Q: The target is a 4'-phosphopantetheinyl transferase domain-containing protein from Siphonobacter.

Target sequence: MIDLVDLAQARRDSNWQRRGFLDKVFLPDEQQRIRTASDPDRMVWTLWSMKESVYKQHPAAGRAFVPLQIHCFELDRDSGLGRVSYQQSCLYTQTQHTHPYILTLASTVPVFDRARVLGLSESSYASQHAALRQAIRSEAALRYGDGAFVKDTDGAPYWQQTTTGLNIPLGISHHGHYGAFVLPTV

Starting nanobody: EVQLVESGGGVVQPGGSLRLSCAASGFTISKKVMYWYRQAAGIERELIASIFSSGDTFYVDSVKGRFTISRDNSENTMYLQMNSLRAEDTGLYYCARLKPLGYYDDGLALRSNFYWGQGTLVTVSS

Computed backbone of the complex, before any changes:
């Protein structure tokens, strides 16, 4: 799965420095990593996006998102490669930093497909969502042939190929003024 | 300058063994995540195994139990011990290291990007 954090939007929406927040979300070694980081704000959102992307990759029926049950135990700053423990499994993440956003991908192997990121200049969420879906539709049609968006009963997005009826799972994230998607290799 | 040089490929019968080496220069191998890939004719390169800076390892299912990734930090060299070789293991074997994440703009996202060696050929045939 994929998680994008618009850093300006995150700063408007969250005060992670308020008392008790770090203890509710991050394990002791994760908090130490935040405190010693050259940019603690980016480290908070890196670790958060690692937890979110891994949770989305490993869905379990009836499970709530509980950040303290997801342990980001390794992060290589040079490659952005992370290792995350969840439900007695090890999953892998890769986090890219840009000035306005961070992007985290999660995978069951320590390599990742190419993701695409768009700036979304539209003023409403609905218009931003439509622009993102149009970009995804264009790329999916080129890569997979003619098809359409579908969702399963849980709201998870797929590209359904017209000729075969095959459902290809998509990774999509939209936050603030940015959207991102990953089209997996089939 | 980052350089990766594979060696140890050759021709072997099914059930045989080979040990591949990857000599690294321009960086300290123990401080990076290192990878083995292989490429059969007409197929994209596929991941085989990884070794993390911690020494922990990852293997794809098709080689688990038959292949062992390791390193010798004093020689700055990574190895792939391949046992119980099969015809489908035939291909070019590459060692790889992840590049540092680059900055991008215009909405292009990063995918895993590597420094590659030149490869060493493994042929498994009777």
């Amino acid at each position: 799965m994929i998680d994008l954090v618009d850093l300006a939007q995150a700063r408007r929406d969250s005060n992670w420095q308020r008392r008790g927040f770090l203890d509710k979300v991050f394990l002791p070694d994760e908090q130490q990593r935040i405190r010693t980081a050259s940019d603690p704000d980016r480290m908070v959102w890196t670790l958060w996006s690692m937890k979110e992307s891994v949770y989305k990759q490993h869905p379990a029926a009836g499970r709530a998102f509980v950040p303290l049950q997801i342990h980001c135990f390794e992060l290589d700053r040079d490659s952005g490669l992370g290792r995350v423990s969840y439900q007695q499994s090890c999953l892998y993440t890769q986090t890219q930093h840009t000035h306005p956003y961070i992007l985290t991908l999660a995978s069951t192997v320590p390599v990742f497909d190419r993701a695409r990121v768009l700036g979304l200049s539209e003023s409403s969420y609905a218009s931003q969502h439509a622009a993102l879906r149009q970009a995804i539709r264009s790329e999916a049609a080129l890569r997979y042939g003619d098809g359409a968006f579908v969702k399963d009963t849980d709201g998870a997005p797929y590209w359904q190929q017209t000729t075969t009826g095959l459902n290809i799972p998509l990774g999509i994230s939209h936050h603030g003024h940015y959207g991102a998607f990953v089209l997996p290799t089939v | 300058e980052v350089q990766l040089v594979e060696s140890g490929g050759g021709v072997v019968q099914p059930g045989g063994s080979l040990r591949l080496s990857c000599a690294a220069s321009g960086f300290t191998i123990s401080k990076k995540v290192m990878y083995w890939y292989r490429q059969a004719a007409g197929i994209e390169r596929e991941l085989i195994a990884s070794i993390f800076s911690s020494g922990d390892t990852f293997y794809v299912d098709s080689v688990k139990g038959r292949f062992t990734i390791s390193r010798d930090n004093s020689e700055n060299t990574m190895y792939l011990q391949m046992n119980s070789l099969r015809a489908e293991d035939t291909g070019l074997y590459y060692c790889a290291r992840l590049k540092p994440l680059g900055y991008y703009d215009d909405g292009l996202a990063l995918r895993s990007n590597f420094y590659w060696g030149q490869g060493t050929l493994v042929t498994v045939s009777s």

A: All structures here, and all verdicts on whether a mutation helps or hurts, come from computation rather than measurement.

Q: What does V33L+A109Y do to the nanobody?

A: It is predicted to weaken binding. Binder Leu33 rests on target Leu81 as valine does, while the much larger Tyr109 trades alanine's contact with target Arg116 for Val117. Extra bulk at either position could be responsible.

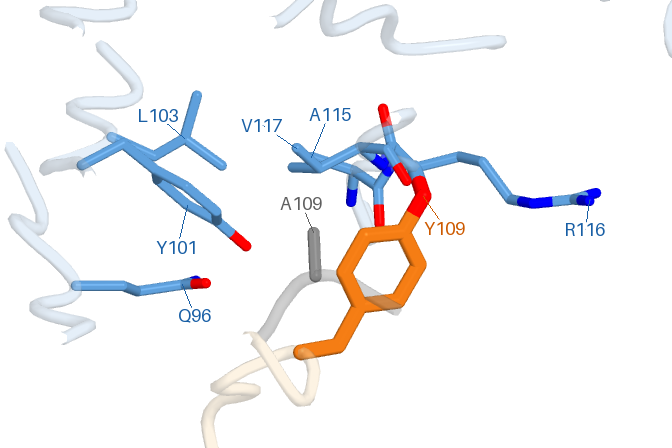
A109Y near target Arg116 and Val117, with the old side chain gray, the new one orange and target residues blue. In every panel, a dashed line is a polar contact in that particular model; only those that persist from model to model count as bonds in the text.

Q: And V33L+F58Y?

A: This is a large predicted loss. In the parent sequence, Val33 touches target Leu81, and Phe58 lies against target Tyr92, Val109 and Pro110. The candidate cannot be placed reliably on the target, so there are no new contacts to explain why.

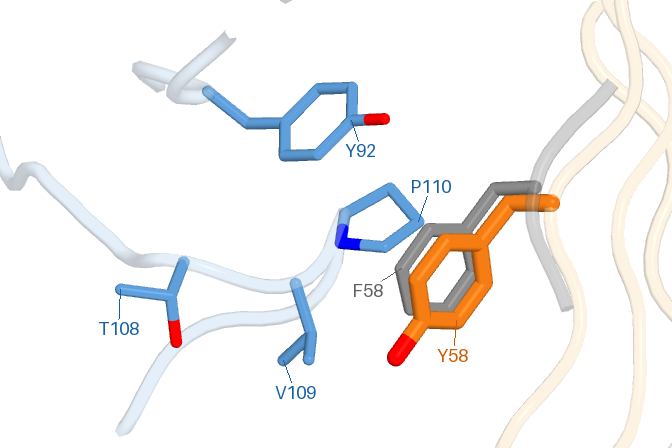
F58Y beside target Tyr92, Val109 and Pro110.

Q: How does S54K+F58E fare?

A: It is expected to hurt badly, and no dependable complex emerges. Binder Ser54 only grazes target Glu74 and Arg83, whereas Phe58 covers a largely nonpolar patch. Burying glutamate there is plausibly costly, though the lysine may contribute.

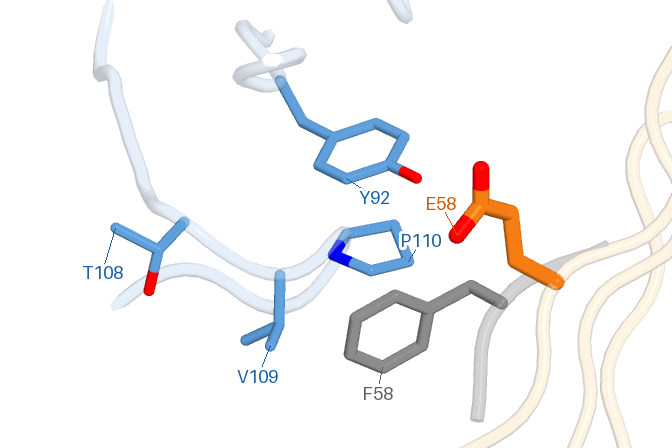
F58E with target Tyr92, Thr108, Val109 and Pro110.

Q: What about D56W?

A: It is predicted to strengthen binding. Binder Asp56 forms a salt bridge with target Arg83. Tryptophan gives that up but still lies against the arginine and adds a hydrogen bond to target Tyr92, while binder Ser54 gains one to target Glu74. A broad ring with a hydrogen-bond donor apparently suits this spot better than a negative charge. This candidate becomes the parent sequence.

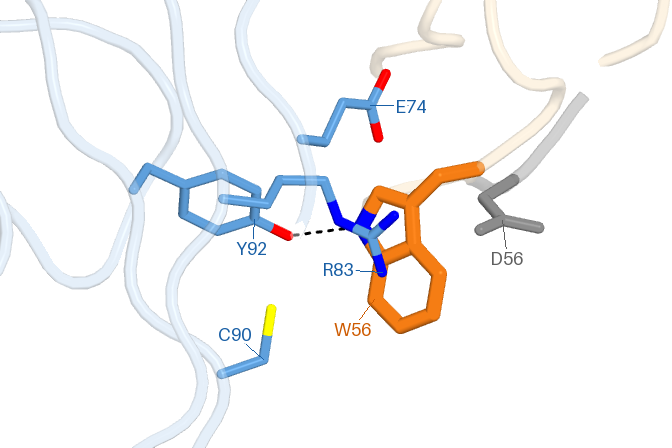
D56W among target Glu74, Arg83, Cys90 and Tyr92.

Q: What happens with Y35K+F52P?

A: It is predicted to be severely damaging. In the parent sequence, Tyr35 contacts target Pro110 and Val111 and hydrogen-bonds to the Pro110 backbone, while Phe52 spans target Leu81, Arg83, Tyr92 and Pro110. The candidate has no trustworthy placement. Losing both rings probably strips away much of that packing, and proline may also distort CDR2.

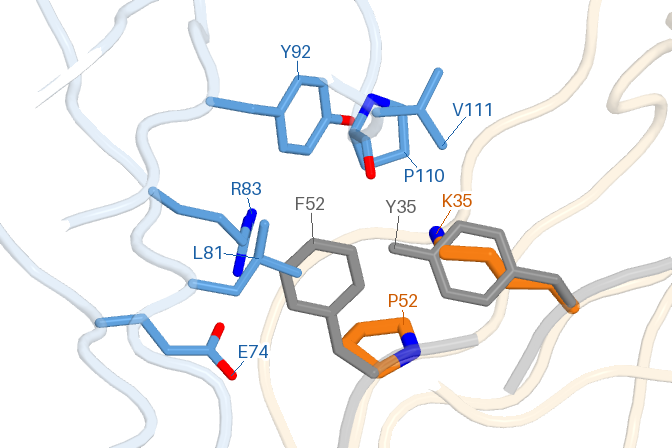
Y35K+F52P overlaid on the parent sequence's pose, near target Leu81, Tyr92, Pro110 and Val111.

Q: And F58I alone?

A: It is far inferior by the score, and its position on the target becomes uncertain. Isoleucine is hydrophobic too, but shorter and branched. This single mutation suggests that target Tyr92, Val109 and Pro110 need the reach and flat face of an aromatic ring.

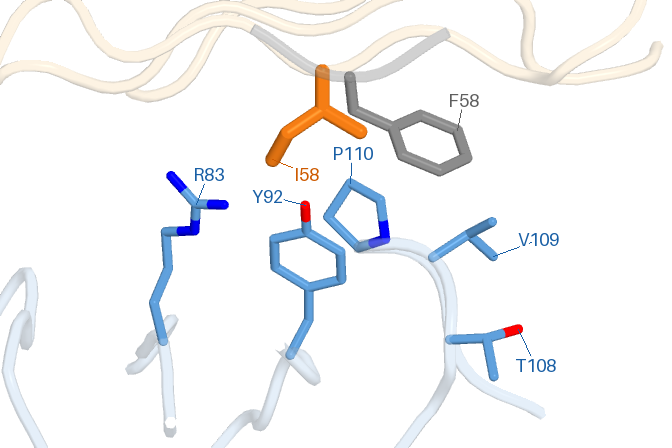
F58I facing target Tyr92, Val109 and Pro110.

Q: How does Y103R+R111G compare?

A: It is a predicted gain. Binder position 103 has no persistent contact as either residue. Binder Arg111 sits against target Arg114, whereas Gly111 only brushes that residue, Gln94, Phe112 and Asp113. Removing a bulky positive side chain beside another may let the loop settle, although neither mutation is tested alone. Both carry forward.

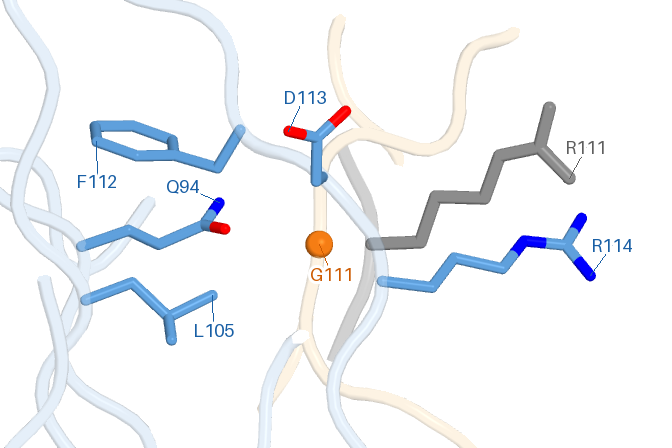
R111G near target Gln94, Phe112, Asp113 and Arg114.

Q: What comes of A109P+S112G?

A: It is expected to hurt. Binder Ala109 lies against target Arg114 and Ala115, and Ser112 hydrogen-bonds to the backbone of target Phe112; their replacements merely skim Arg114. Binder Leu110 also loses its backbone bond to target Ala115. New packing elsewhere seemingly cannot make up for loosening this stretch of CDR3.

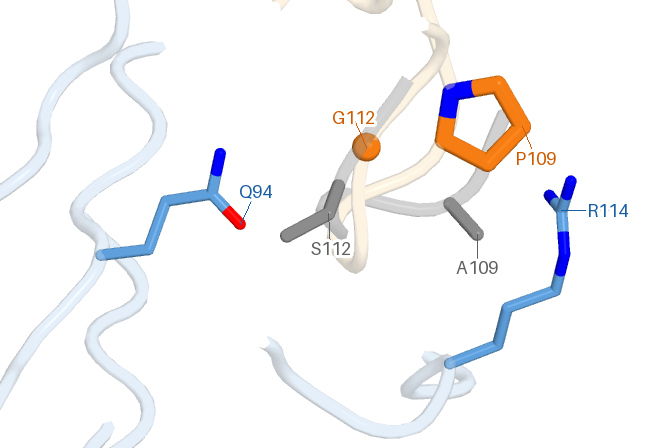
A109P+S112G near target Gln94 and Arg114, with the old binder overlaid on the new pose.

Q: And F52M+G111W?

A: Binding is predicted to weaken sharply. Binder Met52 keeps target Leu81 and Pro110 but lacks phenylalanine's contacts with Arg83 and Tyr92, and binder Trp56 loses its hydrogen bond to Tyr92. Binder Trp111 puts bulk back against target Arg114. Either the missing ring or the added one could be the cause.

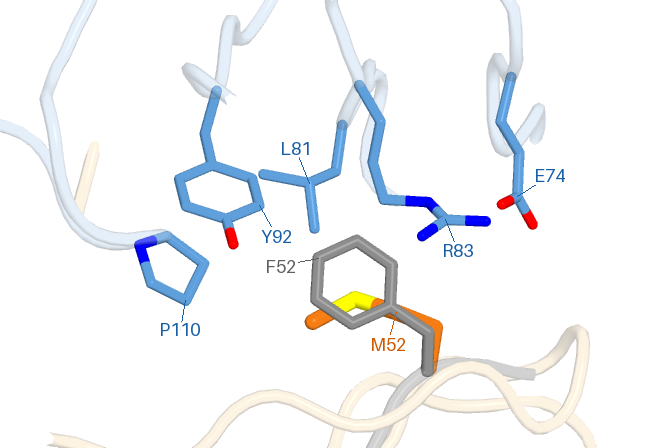
F52M among target Leu81, Arg83, Tyr92 and Pro110.

Q: What does W56D+G111R do?

A: It brings a large predicted loss. Binder Asp56 regains the salt bridge with target Arg83 but forfeits tryptophan's contacts with Cys90 and Tyr92. Binder Arg111 finds no stable partner, and the backbone bonds from binder Leu110 and Ser112 to target Ala115 and Phe112 disappear. That fits the idea that glycine lets the neighboring backbone approach the target.

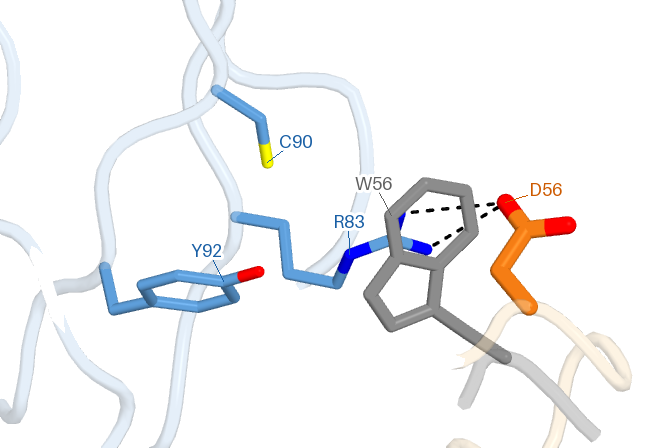
W56D beside target Arg83, Cys90 and Tyr92.

Q: What about W56D+F58Y?

A: This candidate is inferior by the score. Binder Tyr58 preserves phenylalanine's packing with target Tyr92, Val109 and Pro110. Binder Asp56 pairs with target Arg83, but loses the Tyr92 hydrogen bond and sits near the similarly charged target Glu74. The contacts point toward aspartate as the problem, without clearing tyrosine.

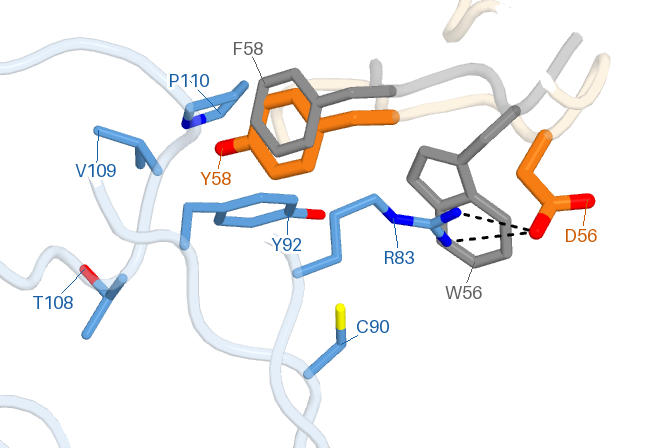
W56D+F58Y with target Arg83, Tyr92, Val109 and Pro110.

Q: And W56D+L101R?

A: It is predicted to be strongly damaging. Binder Leu101 touches target Ser79 and Gln94; arginine keeps the former contact and hydrogen-bonds to target Gln94 and the Asp78 backbone. However, binder Lys32 stops packing against Asp78, and Asp56 again loses the bond to target Tyr92 and approaches Glu74. Added hydrogen bonds need not pay off, since polar groups must shed water to form them.

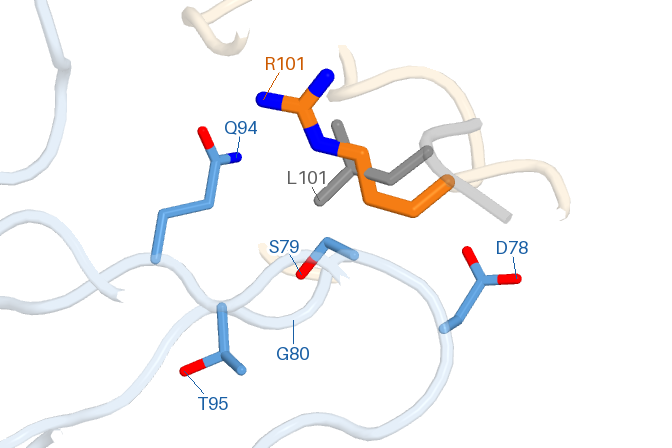
L101R near target Asp78, Ser79 and Gln94.

Q: How does G102R+L110G fare?

A: It is predicted to be advantageous. Binder Leu110 gives up packing with target Gln94, Gln96, Leu103 and Leu105, plus its backbone bond to Ala115. In exchange, Gly110 and the previously unengaged position 102 both hydrogen-bond through their backbones to target Gln96. The backbones of binder Asp106 and Gly107 also gain bonds to target Arg116 and Val117, respectively. The loop seems to reseat itself, though the credit cannot be divided. Both mutations join the parent sequence.

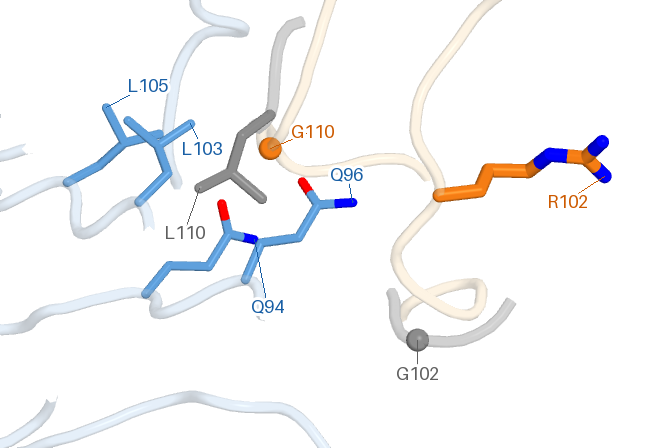
G102R+L110G around target Gln94, Gln96, Leu103 and Leu105.

Q: What happens with R102L+G107D?

A: It is expected to hurt considerably. Binder Asp107 keeps the backbone bond to target Val117 and adds a salt bridge with Arg116. Yet binder Leu102 loses the bond to target Gln96, Asp106 its bond to target Arg116, and Leu108 its contact with target Arg114. The new charge pair apparently cannot offset this wider disruption.

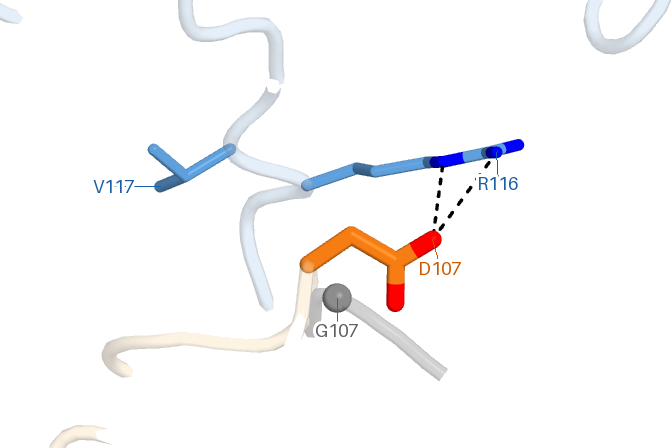
G107D beside target Arg116 and Val117.

Q: And S50M+R103S?

A: It is far inferior by the score. Binder Met50 presses on target Pro110, which serine scarcely reaches, while binder position 103 moves its faint contacts from target Gln96 and Tyr101 to His97, Thr98 and His99. The nanobody shifts, and its Tyr35 loses hold of target Pro110 and Val111. Methionine may be crowding the tyrosine out, but its effect is not isolated.

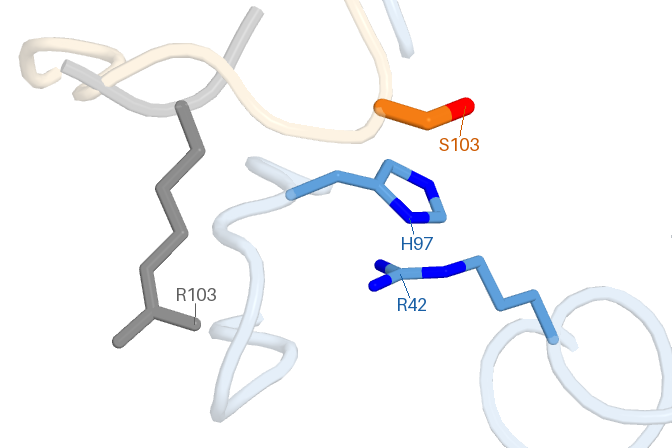
R103S with target Arg42 and His97, the old binder overlaid on the new pose.

Q: Which design comes out best overall?

A: The one carrying D56W+G102R+Y103R+L110G+R111G, which is far superior to the start by the score and has a confidently modelled interface.

Its sequence: EVQLVESGGGVVQPGGSLRLSCAASGFTISKKVMYWYRQAAGIERELIASIFSSGWTFYVDSVKGRFTISRDNSENTMYLQMNSLRAEDTGLYYCARLKPLRRYDDGLAGGSNFYWGQGTLVTVSS

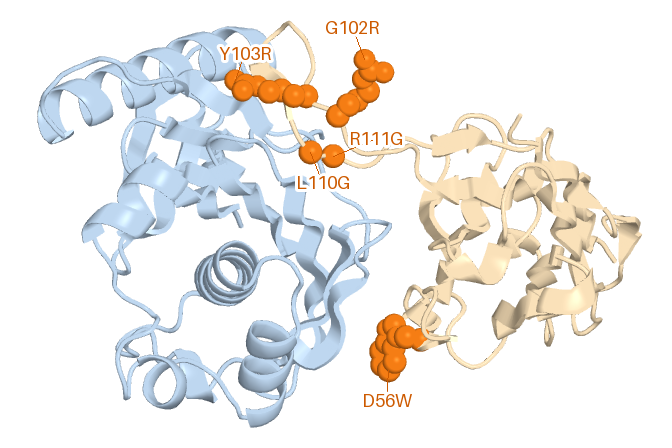
The whole complex, with the target pale blue, the binder pale orange and side chains that differ from the start as orange spheres.

Q: What does this target want from a binder?

A: The predictions favor aromatic rings at binder positions 35, 52 and 58, covering the target surface around Leu81, Tyr92 and Pro110. They also favor tryptophan at 56, lying on target Arg83 and bonding to Tyr92. The evidence is cleanest for Trp56 and Phe58, where single mutations isolate the effect.

In CDR3, they favor small residues, with glycine at 107, 110 and 111, alanine at 109 and serine at 112. These appear to let the binder's backbone bond to target Gln94, Gln96 and the stretch from Phe112 to Val117.

They argue against removing the aromatic rings or returning to aspartate at 56 and, less certainly, against bulk at 50 or 111 and proline at 109. A new salt bridge appears to be a poor trade when it costs packing or backbone hydrogen bonds.